# Reshaping a nanobody against ribosomal protein bL27

The nanobody covers a patch of loops and short strands, with hydrophobic side chains beside exposed backbone, on large ribosomal subunit protein bL27 from Leptospira biflexa serovar Patoc.

Target: MATKKGGGSTKNGRDSVSKRLGVKVYGGQQAIAGNIIVRQRGTEYKPGKNVGIGRDHTLYALVDGIVTFEHVTKERQQISVYPKV

Starting nanobody: EVQLVESGGGLVQPGGSLTLSCAASGFDFRLSYMAWYRQAPGKKRELVAGITPDGQTVYMDSVKGRFTISRDNAKNSVYLQMNSLRAEDTAVYYCAATQPTGRLSRYWGQGTLVTVSS

The predicted pose of the binder on its target:
């Protein structure tokens, strides 16, 4: 789990875009279509199956299902949503 | 107060067409994921088509090429154009809305019945 501990995430003050960034739905958790999964500045995570990407690089579920973080390579991850069977 | 009001359902012959409409109010339509679901008797409600605020679409496999979802943000409305209708498309069709931050909660309309029969 890539959870950032306190301290470092608050350096810019209260209205910083960085305070809103991060994973909003973790692997193994359920999402419904339209939920935001991650807010990111760049494309640290790529859209996988059933995941859309906005102009600001936000990833969100296109369908209901279970959020799954997947390695494409050692350095690259994607996020997919798999419907429950 | 959130309202989603579906219209356009009815009886149609196989191979026919219908346009479903959903008028939305009481929430920020422009920022919402909008979708059509359907439920046939004895079956679970299933996603038919969805459309993001940016206009990205998703369709269930059995309706691709036959159904088109669209939205009109000026009218706070979402549409489902249904062509080449088949008996298996018979169901109650529901309009749904999900706001980007509203985890696990959706707004639903009352549904509109589509019957495809000879």
């Amino acid at each position: 789990m890539a959870t950032k501990k306190g301290g470092g995430s608050t350096k810019n003050g209260r209205d910083s875009v960085s305070k809103r960034l991060g994973v909003k739905v973790y692997g193994g958790q359920q999402a419904i279509a339209g939920n935001i999964i991650v807010r990111q500045r760049g494309t640290e995570y790529k859209p996988g199956k059933n995941v859309g990407i906005g102009r600001d690089h936000t990833l969100y579920a296109l369908v209901d299902g279970i959020v799954t973080f997947e390695h494409v390579t050692k350095e690259r991850q994607q996020i997919s949503v798999y419907p429950k069977v | 107060e959130v309202q989603l009001v579906e219209s356009g359902g009815g009886l149609v012959q196989p191979g026919g067409s219908l346009t479903l409409s959903c008028a939305a109010s009481g929430f920020d339509f422009r920022l919402s994921y909008m979708a059509w679901y359907r439920q046939a008797p004895g079956k679970k409600r299933e996603l038919v088509a969805g459309i993001t605020p940016d206009g990205q679409t998703v369709y269930m496999d059995s309706v691709k090429g036959r159904f088109t979802i669209s939205r009109d943000n000026a009218k706070n409305s979402v549409y489902l154009q249904m062509n080449s209708l088949r008996a298996e498309d018979t169901a109650v069709y529901y309009c749904a809305a999900t706001q980007p931050t509203g985890r696990l909660s959706r707004y639903w309309g009352q549904g509109t019945l589509v019957t495809v029969s000879s």

Every structure here, and every gain, loss or tie, is computed rather than measured. Each round modifies the running best. Numbering is sequential along each chain, and residues are the binder's unless called the target's.

## Round 1: glutamate in place of Asp54, isoleucine in place of Gln56, alanine in place of Leu104

The trio is predicted to be helpful and is kept. In CDR2, the longer Glu54 reaches a hydrogen bond with target Tyr60, despite lying near the like-charged target Asp56. Ile56 trades a backbone hydrogen bond to target Ile53 for packing, while Ala104 in CDR3 gives up leucine's contacts with target Gln30 and Ala31.

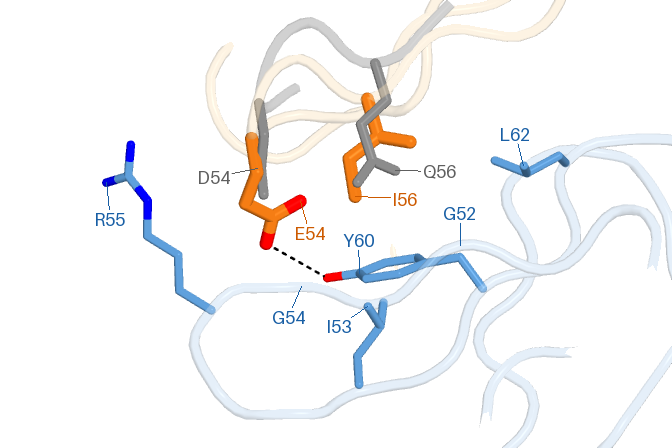
Glu54 and Ile56 near target Ile53 and Tyr60, with old side chains gray, new ones orange and target residues blue. Dashes in these pictures mark polar contacts in a single prediction; some don't hold up in repeat predictions, and the text doesn't count them.

## Round 2: threonine in place of Asp28, asparagine in place of Pro100, threonine in place of Ser105

Computed binding goes up sharply, and all three substitutions carry forward. Where proline only grazes the surface, Asn100 in CDR3 hydrogen-bonds to the backbone of target Gly34 and Ile36. Thr28 makes no lasting contact and Thr105 very little, so asparagine is the likeliest contributor, though it is not tested alone.

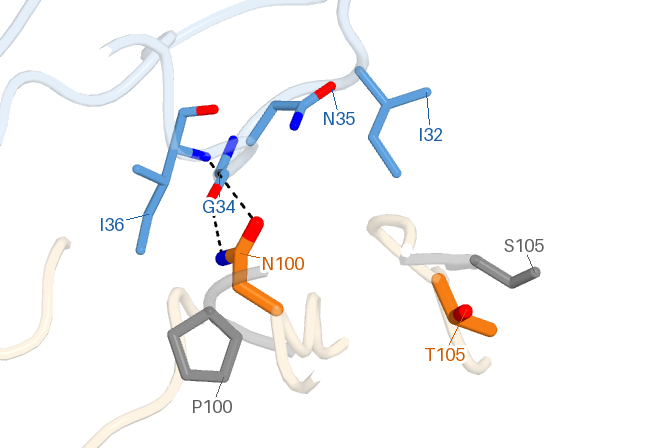
Asn100 and Thr105 with target Ile32, Gly34 and Ile36.

## Round 3: isoleucine in place of Thr98, lysine in place of Arg106

This pair underperforms badly in silico and is dropped. In CDR3, Thr98 hydrogen-bonds to the backbone of target Ala33, and Arg106 forms a salt bridge with target Asp64. Isoleucine lacks the hydroxyl and lysine presents its charge differently, but the variant cannot be placed reliably, leaving the cause uncertain.

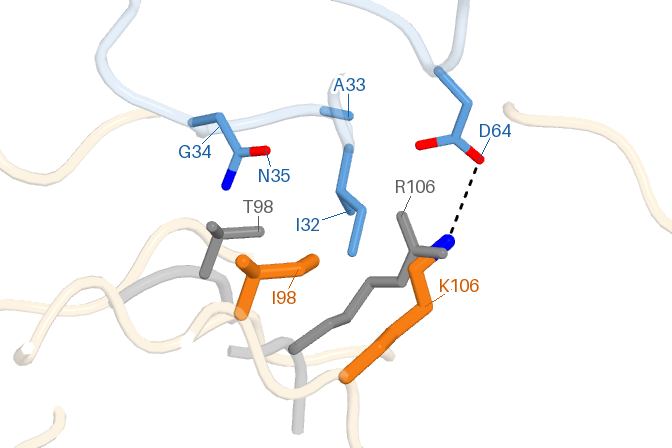
Ile98 and Lys106 with target Ala33 and Asp64.

## Round 4: phenylalanine in place of both Thr52 and Val58, tyrosine in place of Arg106

These substitutions are expected to hurt greatly and are discarded. No dependable binding arrangement emerges. Tyrosine cannot keep the salt bridge to target Asp64, and two rings in CDR2 may crowd target Leu62, where Val58 normally rests.

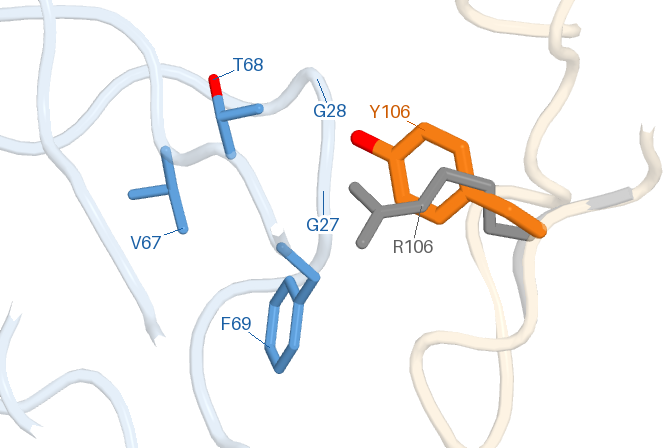
Tyr106 with target Gly27, Val67 and Phe69, the old binder overlaid on the new pose.

## Round 5: valine in place of Tyr33, tryptophan in place of Thr52, isoleucine in place of Thr105

Predicted binding falls steeply, so the running best stands. Tyr33 in CDR1 lies against target Ala33, Gly34 and Leu62 and hydrogen-bonds to that leucine's backbone, which valine's side chain cannot do. Both threonines have only marginal contacts, and the new geometry is too uncertain to assign blame.

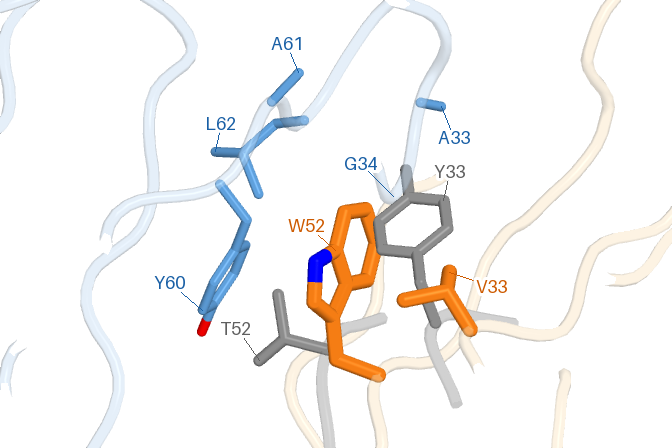
Val33 and Trp52 with target Gly34, Tyr60 and Leu62.

## Round 6: phenylalanine in place of Pro53, glutamine in place of Thr98

The pair is predicted to be very harmful and is rejected. The model finds no trustworthy fit. Glutamine may be too long for threonine's niche on the target's Ile32–Gly34 loop, and phenylalanine adds bulk where proline skims target Tyr60.

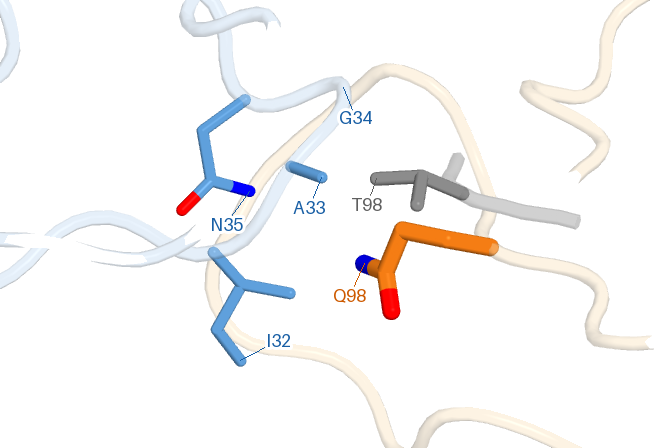
Gln98 with target Ile32 through Asn35.

## Round 7: serine in place of Thr52, aspartate in place of Gly55

This variant slightly outperforms the running best in silico and replaces it. Threonine only brushes target Leu62, whereas the smaller Ser52 hydrogen-bonds to target Tyr60. Glu54 regains its own bond to that tyrosine, lost in round 2, and framework Tyr37 bonds to target Asp64. Asp55 has no stable contact.

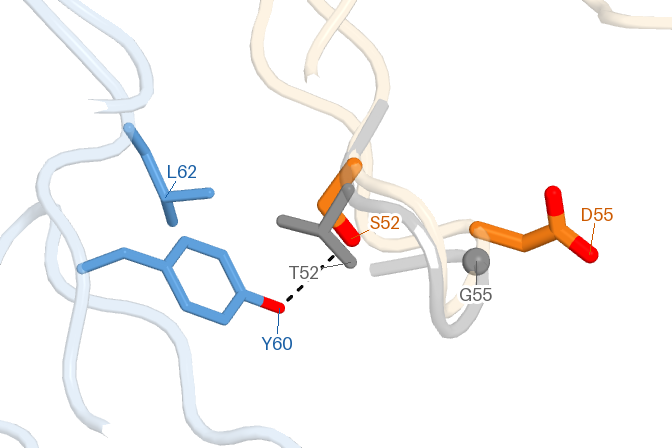
Ser52 and Asp55 with target Tyr60 and Leu62.

## Round 8: lysine in place of Ser52, methionine in place of Thr98, tyrosine in place of Asn100

The set is predicted to be harmless but no better, and is not kept. The nanobody sits differently: positions 98 and 100 lose their bonds to the target loop's backbone, Tyr100 bonds to target Asp56 and Thr58, and Lys52 to the backbone of target Gly48 and Val51. The new contacts apparently offset the losses.

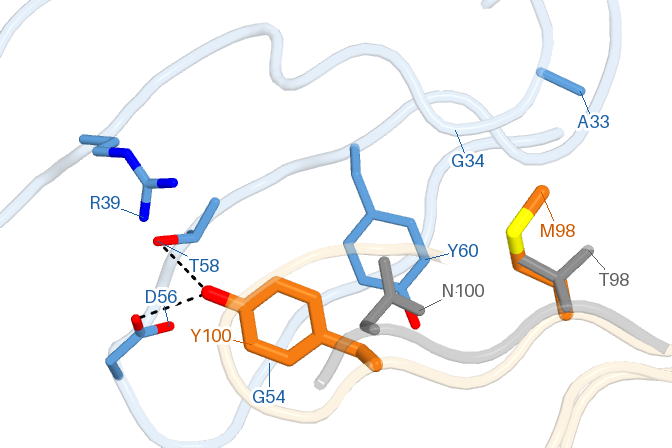
Tyr100 and Met98 with target Asp56, Thr58 and Tyr60, the old binder overlaid on the new pose.

## Round 9: threonine in place of Ile56

Computed binding edges up, and threonine is adopted. Both side chains rest on target Leu62, and Glu54 loses its packing against target Tyr60, so the contacts do not explain the gain.

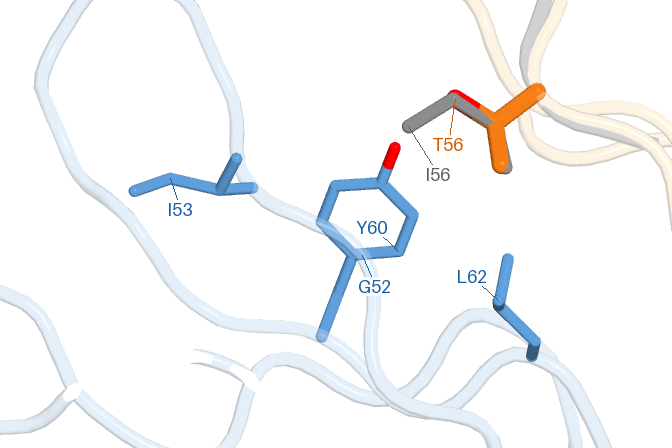
Thr56 with target Ile53 and Leu62.

## Round 10: threonine in place of Tyr33, isoleucine in place of Thr98, tyrosine in place of Thr105

Together these are predicted to weaken binding severely, and none is retained. The complex is too uncertain to read, but the side chains bonding to the backbone of target Leu62 and Ala33 are both replaced, a plausible cost.

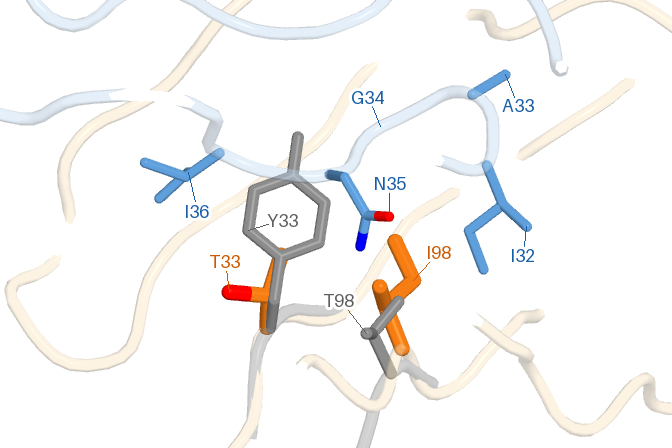
Ile98 and Thr33 with target Ile32 through Ile36, the old binder overlaid on the new pose.

## Round 11: valine in place of Tyr33, isoleucine in place of Thr56, proline in place of Ala104

The combination heavily underperforms in silico and is set aside. Its placement is unreliable. Besides the loss of Tyr33's ring and hydroxyl, rigid proline may distort CDR3 where Ala104 meets target Ile32 and Asn35.

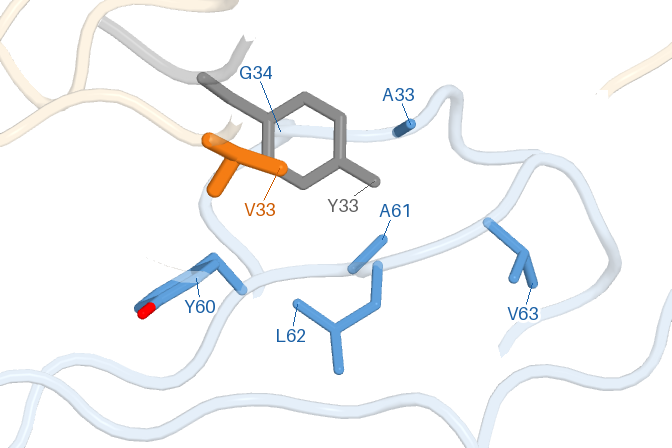
Val33 with target Ala33, Gly34 and Leu62.

## Round 12: isoleucine in place of Thr56, valine in place of Gln99

The pair is expected to help slightly and is kept. Position 56 still leans on target Leu62, and Glu54 again packs against target Tyr60. Only Val99 distinguishes this design from that of round 7. Neither it nor glutamine holds a target contact, so its benefit may be indirect, perhaps through CDR3's shape.

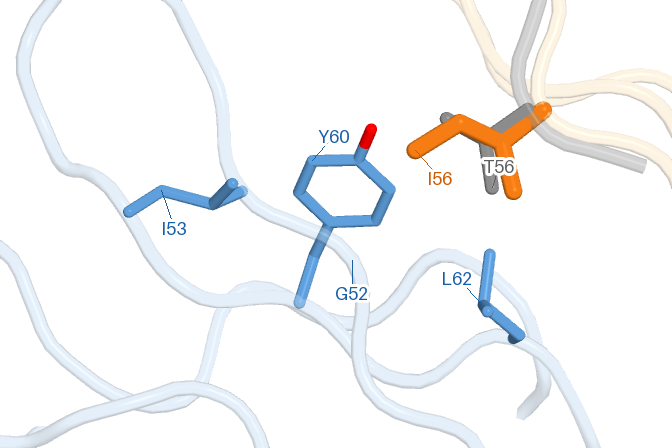
Ile56 with target Tyr60 and Leu62.

## Round 13: valine in place of Tyr33

Computed binding goes down sharply, and tyrosine stays. Valine touches target Gly34 and Tyr60 but loses target Ala33 and Leu62, including the backbone hydrogen bond. Tyr37, Glu54 and Ile56 also lose packing, suggesting that tyrosine's reach helps seat the wider interface.

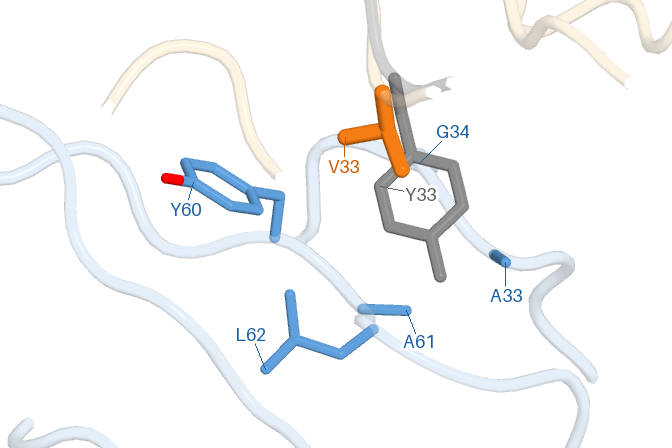
Val33 with target Gly34, Tyr60 and Leu62.

## Round 14: aspartate in place of Glu54

This substitution is predicted to weaken binding and is dropped. Aspartate keeps the charge and the contact with target Gly54 but, one carbon shorter, misses target Tyr60. Ser52 and Tyr37 lose hydrogen bonds too. Length seems to matter here.

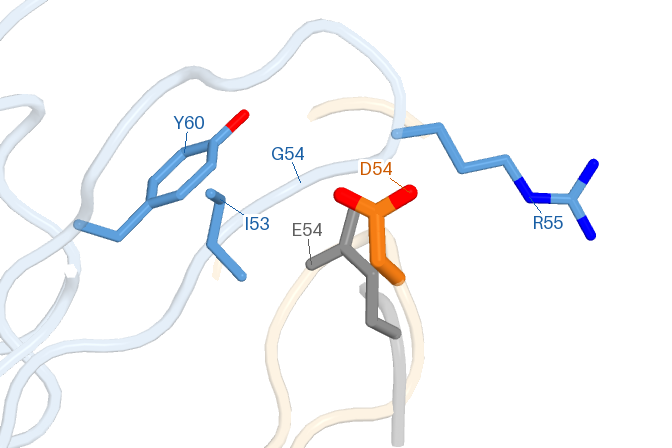
Asp54 with target Gly54 and Tyr60.

## Round 15: isoleucine in place of Ser52, histidine in place of Arg106

The pair is expected to hurt considerably, leaving the running best unchanged. Ile52 still packs against target Tyr60 and His106 against target Ile32, but the hydrogen bonds to target Tyr60 and Asp64 vanish, along with the salt bridge. Packing alone appears insufficient.

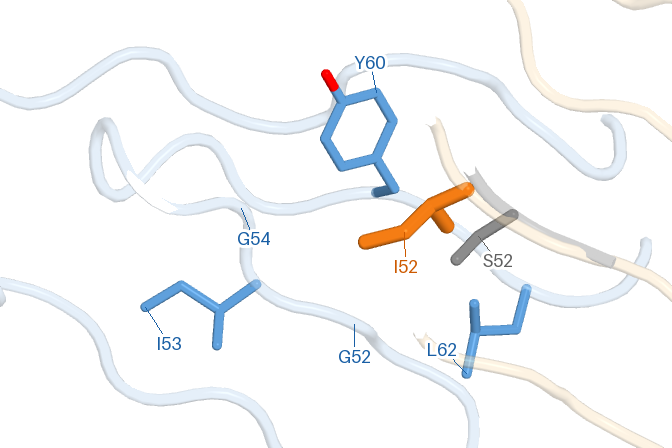
Ile52 with target Tyr60 and Leu62.

## What this target wants from a binder

The overall best, from round 12, far outperforms the starting nanobody in silico and has a confidently modelled interface.

Its sequence: EVQLVESGGGLVQPGGSLTLSCAASGFTFRLSYMAWYRQAPGKKRELVAGISPEDITVYMDSVKGRFTISRDNAKNSVYLQMNSLRAEDTAVYYCAATVNTGRATRYWGQGTLVTVSS

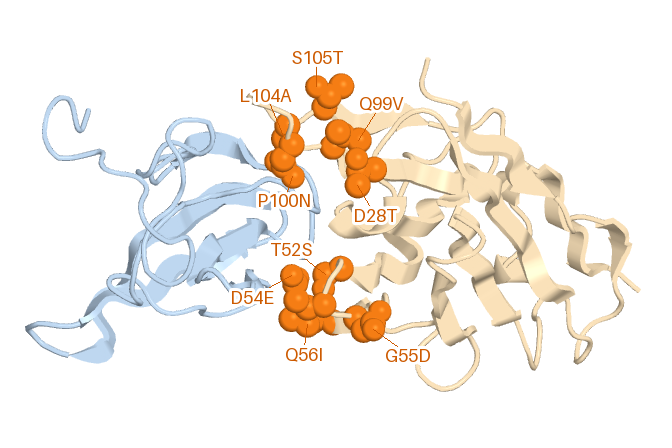
The final complex, with the target pale blue, the binder pale orange and substituted side chains as orange spheres.

The predictions favor side chains that pack while hydrogen-bonding to the target's backbone: Tyr33 at target Leu62, Thr98 at target Ala33, and Asn100 at target Gly34 and Ile36. Of these, only Tyr33 is tested alone. They also favor a small hydroxyl at 52 and a long acid at 54 for target Tyr60, with Arg106 and Tyr37 facing target Asp64. Leu47, Ile56 and Val58 cover the target's hydrophobic Leu62 and Val63, though position 56 also accepts threonine.

The predictions disfavor shrinking Tyr33 or shortening Glu54. On evidence from combined substitutions only, they also discourage replacing Arg106 or enlarging positions 52 and 98, where added bulk at best breaks even, in a different pose.